Student: A tyrosine on a helix of the target, RNA polymerase III subunit RPC9 from Leotiomycetes, hydrogen-bonds to an asparagine of a 79-residue minibinder.

The target is: MKILEAQSATLTNFEVYTHLKDVQTKHRTGGRRPGNLDNVMKELIQYLEEAPSPLAQKPCPYKEDTIRNLLEQLRPYDLTKAEILMIINHRPTSMENLNIIIEELELRFPDENEQWAIIDIVKEVLGAQDAEEMKQAMADNTEIAKKDEQKRQEDEKRRYDAMMMDE

The starting binder is: QDELYEFSREMASVAAYIIKNAESEEEFNREFSEAADKMAEQASDVGLSDEEFDLLLQLFYRVALNNFEYYQAERKLNQ

Computed backbone of the complex, before any changes:
């Protein structure tokens, strides 16, 4: 819990990713072989580097000043800290996805031009790559994706039961 | 090495279940903390020190919490 206490600000997935890569780099440049921690961290790094993660974009638009730049451009819209965190982590490039993040979007921003302005800022600062590809992939494989998702959920429940429910 | 891979997958799978099924942040935090305690019992068996596990846990918790908040928001919208 020291991360939460020491910084007073919530940590974004990009900041987590940057930290993981820094640890990985220091171990390799120090002449060390990959340790147990490096091997376990590979799963989390892979999750963040692969689609649909916004960090999977090529080239990745997230860099040192991305959060500050986003905050500066979004300032006129008085978004909450939690909404901004979700925008950084999930990159809503469609009205549907923005509506997930901003509760009662039409009441909050009655001028539809402001709703689209927010989306345009997100696309400009955080990238727009893969929005159309994600829609196409979901549409093309909906039947298969549903069955694969069900299997994944069943496996997740099985592992949860095994860990959390004693034998 | 395979034991470390399975340890990682166990963490991810249990967290994914908690993310999708917890009904509040309080419940999420309680369940995640319980899972973390159980995984701490296994961490030395796979060669992780307490310090290494604590670092992994803090980073993993943050990503899991970020996903939980989004999943909760999506679930509310689709009610």
């Amino acid at each position: 819990m020291k991360i939460l206490e020491a910084q007073s600000a919530t940590l974004t997935n990009f900041e987590v990713y940057t930290h993981l890569k820094d640890v990985q780099t220091k171990h390799r440049t120090g002449g060390r072989r990959p340790g147990n921690l490096d091997n376990v961290m590979k799963e989390l790094i892979q999750y963040l580097e692969e689609a649909p993660s916004p960090l999977a974009q090529k080239p990745c638009p997230y860099k040192e000043d991305t959060i500050r730049n986003l905050l500066e451009q979004l300032r006129p819209y008085d978004l909450t800290k939690a909404e901004i965190l979700m925008i950084i982590n999930h990159r809503p490039t469609s009205m549907e996805n923005l509506n997930i993040i901003i509760e009662e979007l039409e009441l909050r921003f009655p001028d539809e031009n402001e709703q689209w302005a927010i989306i345009d800022i997100v696309k400009e600062v955080l990238g727009a790559q893969d929005a159309e590809e994600m829609k196409q992939a979901m549409a093309d494989n909906t039947e298969i994706a549903k069955k694969d998702e069900q299997k994944r959920q069943e496996d997740e429940k099985r592992r949860y039961d095994a860990m959390m429910m004693d034998e | 090495q395979d034991e470390l891979y399975e340890f990682s997958r166990e963490m991810a799978s249990v967290a994914a279940y908690i993310i999708k099924n917890a009904e509040s942040e309080e419940e999420f935090n309680r369940e995640f903390s319980e899972a973390a305690d159980k995984m701490a019992e296994q961490a030395s068996d796979v060669g992780l020190s307490d310090e290494e596990f604590d670092l992994l846990l803090q980073l993993f918790y943050r990503v899991a919490l970020n996903n939980f908040e989004y999943y909760q928001a999506e679930r509310k919208l689709n009610q």

Tutor: Every structure and binding outcome here is computed, not measured. Each design is compared with the parent sequence, the best so far.

Student: Would the binder edits Lys38Tyr and Glu69Lys likely compromise its hold?

Tutor: Yes, the predicted hold weakens. Binder Lys38 rests against target Met163 and Met164, while binder Glu69 grazes target Leu85 and Met86. The variant has no reliable pose, so neither edit can be singled out.

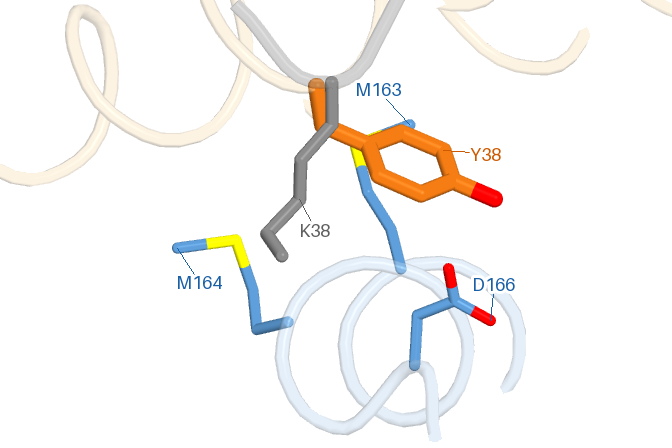
Lys38Tyr, with the old side chain gray, the new orange, and target Met163, Met164 and Asp166 blue. Here and below, any dashes link polar atoms that lie close in one sampled model; the discussion ignores those that don't recur across predictions.

Student: Does the design with Glu31Phe, Gln58Leu and Ala73Leu gain or lose affinity?

Tutor: It is predicted to lose a great deal. Binder Glu31 hydrogen-bonds to target Tyr160, Gln58 meets target Ile3, and Ala73 brushes target Met86 and Ile100. Phenylalanine cannot keep that bond, but with the new placement uncertain, the cause stays open.

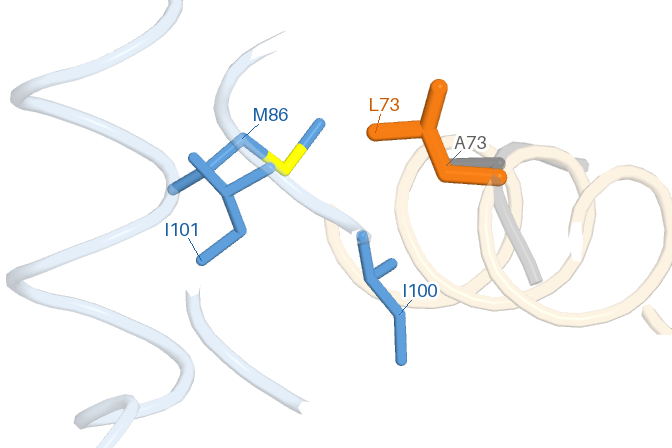
Ala73Leu beside target Met86, Ile100 and Ile101.

Student: Does Glu31Lys tend to improve or spoil binding?

Tutor: Neither, in the model. The hydrogen bond to target Tyr160 disappears, and lysine only skims that ring and target Met164. This suggests the bond is dispensable.

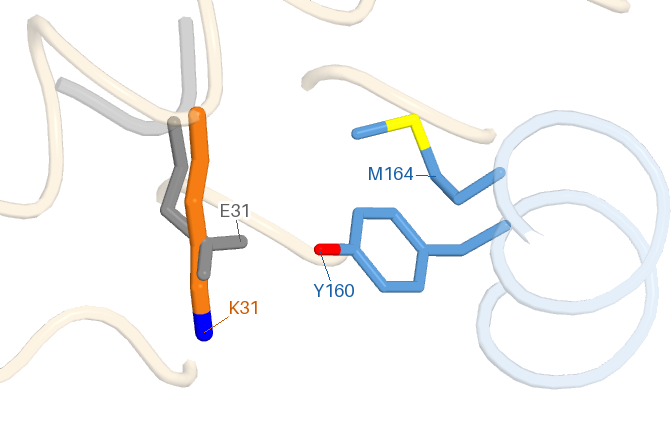
Glu31Lys near target Tyr160 and Met164.

Student: Suppose Lys20Arg were present. Would this be a poorer binder?

Tutor: No, it is expected to be about as good. Lysine forms salt bridges with target Glu149 and Glu156 but sits near the target's positive Arg152. Arginine keeps the Glu156 bridge and leans on target Gln153. Losing both an attraction and a repulsion may even out.

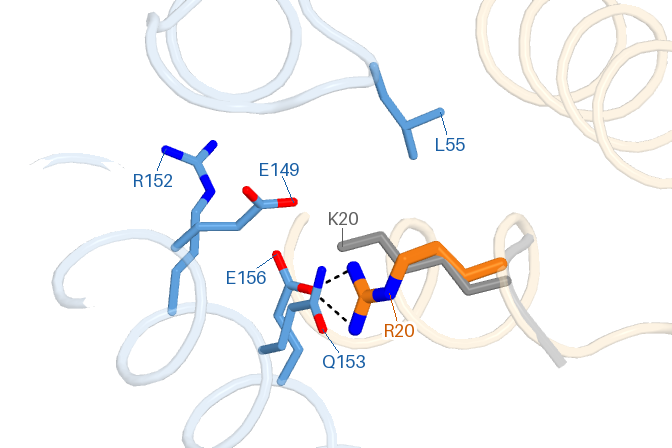
Lys20Arg with target Glu149, Arg152, Gln153 and Glu156.

Student: Do Ile18Tyr, Glu34Val and Glu69Tyr together leave binding better or worse than the parent sequence?

Tutor: Worse, by prediction. The original side chains touch target Tyr160, Met164 and, faintly, Leu85 and Met86, respectively. The tyrosines may be too bulky, though there is no dependable pose to confirm it.

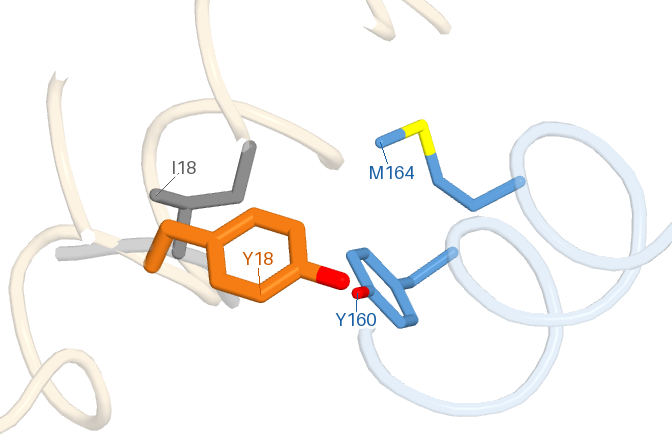
Ile18Tyr laid onto the earlier pose, with target Tyr160 and Met164.

Student: Predict the effect of Glu52Arg with Gln58Asn on complex formation.

Tutor: It is predicted to be strongly disfavoured. On the binder's third helix, Glu52 lies against target Leu37 and Gln58 against target Ile3. Charge reversal or shorter reach could disturb that fit, but the new contacts are unclear.

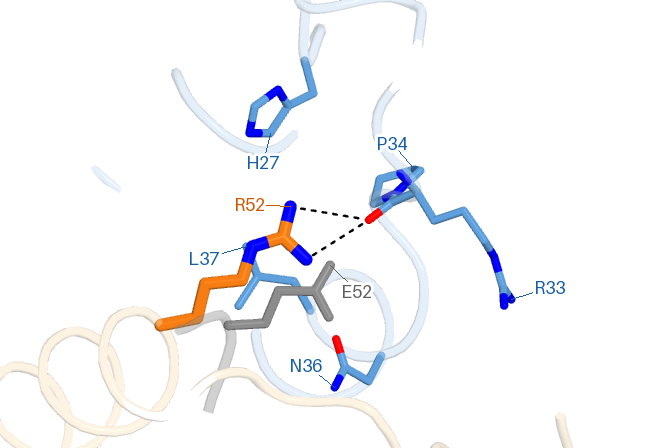
Glu52Arg among target His27, Arg33, Asn36 and Leu37.

Student: Would Leu56Ile, Leu59Pro and Arg62Ile likely compromise the hold?

Tutor: Unlikely; the modelled hold tightens, and all three enter the parent sequence. On the third helix, binder Ile56 keeps target Val40 and adds Leu37. Binder Pro59 keeps target Val16 but trades His19 and Leu20 for Met41. Binder Ile62 covers target Leu11 and Val16 as the arginine does, but without a charge, which plausibly suits that greasy patch. No edit earns the credit alone.

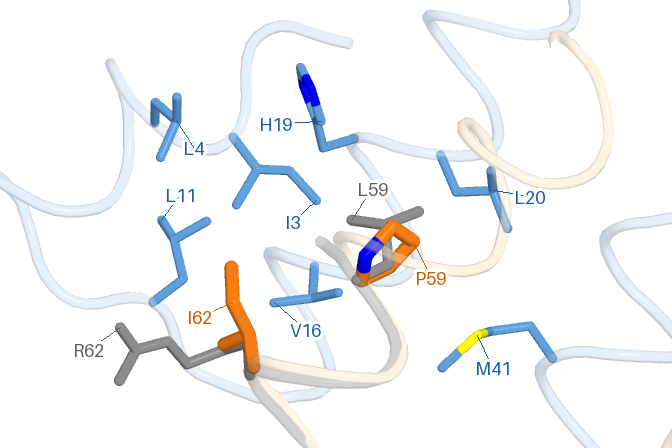
Arg62Ile and Leu59Pro with target Leu11, Val16, His19, Leu20 and Met41.

Student: Does Ala73Leu by itself gain or lose affinity?

Tutor: It loses predicted affinity. Alanine nestles against target Ile100, whereas leucine only grazes target Met86, Ile100 and Ile101. The binder shifts, and its Tyr70 leaves target His90. There is probably too little room for leucine.

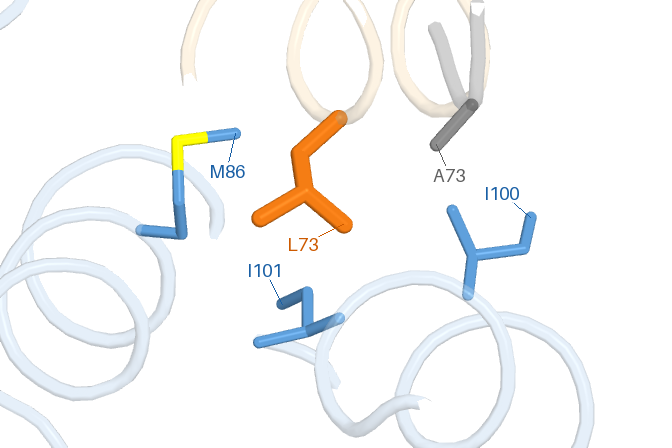
Ala73Leu facing target Met86, Ile100 and Ile101.

Student: Does Ser8Lys with Phe60Ile tend to improve or spoil binding?

Tutor: It spoils computed binding badly, leaving no trustworthy pose. Binder Ser8 lightly touches target Val40 and Leu44, and binder Phe60 presses on that same leucine. Lysine might crowd the site, or losing the ring might leave a hollow.

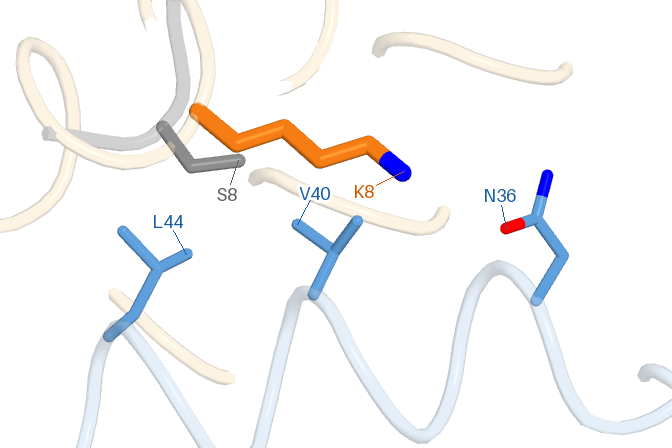
Ser8Lys laid onto the earlier pose, with target Asn36, Val40 and Leu44.

Student: Suppose Ser13Gly, Glu31Gln and Pro59Leu were present. Would the binder be poorer?

Tutor: No, it is modelled as about equal, so the parent sequence stays. Binder Gly13 has less contact with target Glu156 and Arg159, while binder Gln31 keeps the bond to target Tyr160. Binder Leu59 regains target His19 and Leu20, hinting that proline is not essential there.

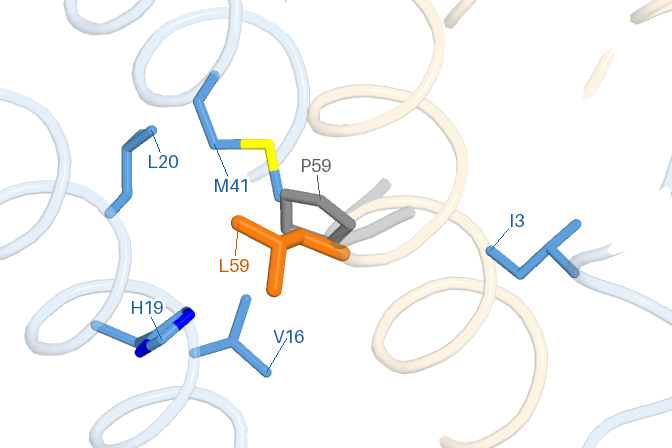
Pro59Leu with target Val16, His19, Leu20 and Met41.

Student: Does Ser8Lys with Glu74Lys leave binding better or worse?

Tutor: Better, by prediction, and both are carried forward. In a shifted pose, Lys8 on the binder's first helix hydrogen-bonds to target Asn39, lies along Val40 and forms a salt bridge with Glu43, using length and charge that serine lacks. Binder Lys74 retains the contact with target Ile100 and bonds to the backbone of target Asp166. Either edit could drive the gain.

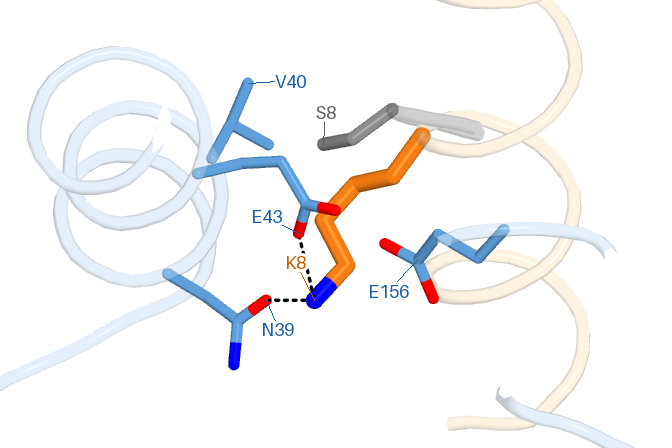
Ser8Lys, with the old binder laid onto the new pose, beside target Asn39, Val40 and Glu43.

Student: Predict how Asp2Asn with Val63Ser affects complex formation.

Tutor: It is predicted to be heavily disfavoured, with no settled placement. Binder Asp2 has no lasting target contact, but binder Val63 sits among target Val16, Tyr47 and Leu48. A small polar serine in that hydrophobic cluster is the likelier cause.

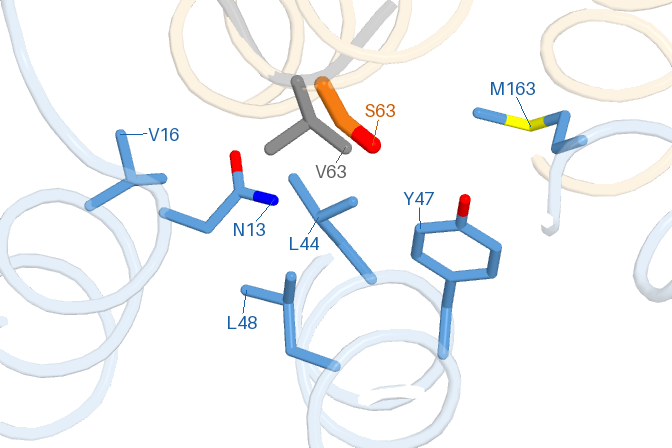
Val63Ser laid onto the earlier pose, with target Val16, Leu44, Tyr47 and Leu48.

Student: Would Ala12Gln, Ala15Glu and Phe32Tyr likely compromise the hold?

Tutor: Yes, it is expected to loosen. Binder position 12 loses a faint touch on target Met163, and position 32 has no steady target contact either way. Binder Glu15 newly meets target Tyr47, while the binder's Val63 leaves that ring and its Lys8 loses the bond to target Asn39. The glutamate may be nudging the binder out of place.

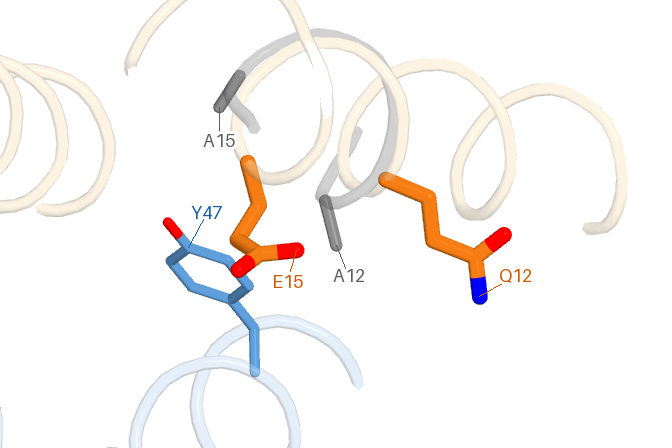
Ala15Glu and Ala12Gln, with the old binder laid onto the new pose, near target Tyr47.

Student: Does the Glu69Met design gain or lose affinity?

Tutor: It gains predicted affinity and becomes the parent sequence. Both side chains merely brush target Met86, so contacts do not explain it. Removing a charge beside a nonpolar surface may help, although the uncharged tyrosine, tried alongside other edits, belongs to a poorer design.

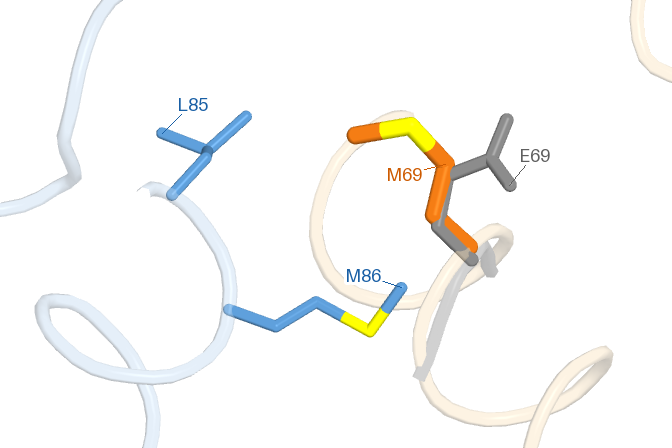
Glu69Met beside target Leu85 and Met86.

Student: Does Leu55Tyr with Phe60Ile tend to improve or spoil binding?

Tutor: It spoils modelled binding severely, and no convincing pose emerges. Binder Leu55 rests on target His27, while binder Phe60 now only skims target Leu44. Both designs containing Phe60Ile fall sharply, so the ring may support the binder's own fold, but that edit is never tested alone.

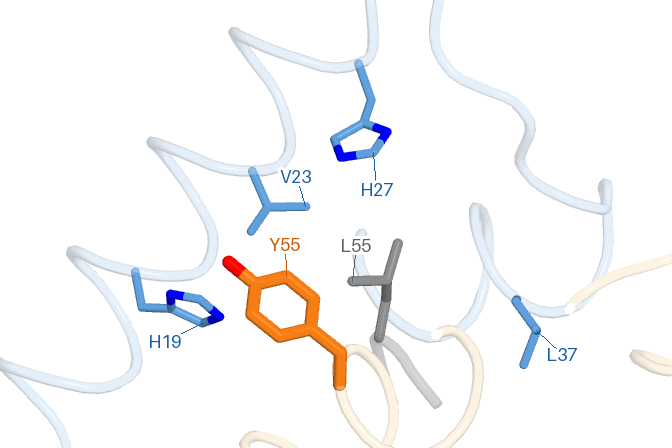
Leu55Tyr among target His19, Val23, His27 and Leu37.

Student: Which design is best overall?

Tutor: The one carrying Ser8Lys, Leu56Ile, Leu59Pro, Arg62Ile, Glu69Met and Glu74Lys. It is predicted to bind far better than the start, with a confidently modelled interface.

Its sequence is: QDELYEFKREMASVAAYIIKNAESEEEFNREFSEAADKMAEQASDVGLSDEEFDLILQPFYIVALNNFMYYQAKRKLNQ

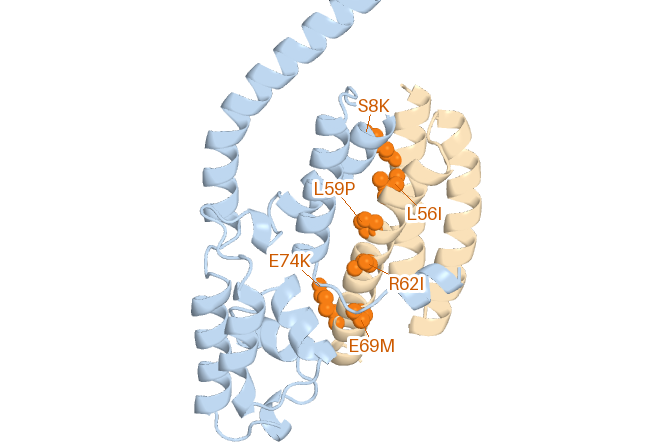
The final complex, with the target pale blue, the binder pale orange and side chains that differ from the start as orange spheres.

Student: What does this target want from a binder?

Tutor: The predictions favour a hydrophobic face on the binder's third helix, with positions 56, 59, 62 and 63 covering target Leu11, Val16, Leu20 and the helix from Leu37 to Leu48. Alongside it, binder Asn66 hydrogen-bonds to target Asn13 and the Leu11 backbone, and binder Asn67 to target Tyr47. The binder's aromatic Tyr70, small Ala73 and longer Lys74 and Leu77 gather around target Ile100.

They also favour methionine at binder position 69 and, as a pair, lysines at 8 and 74, the first reaching target Glu43. Binder positions 20 and 31 tolerate some change. Avoid bulk at 73 and, on the less direct evidence of combined edits, a polar residue at 63 or the loss of Phe60.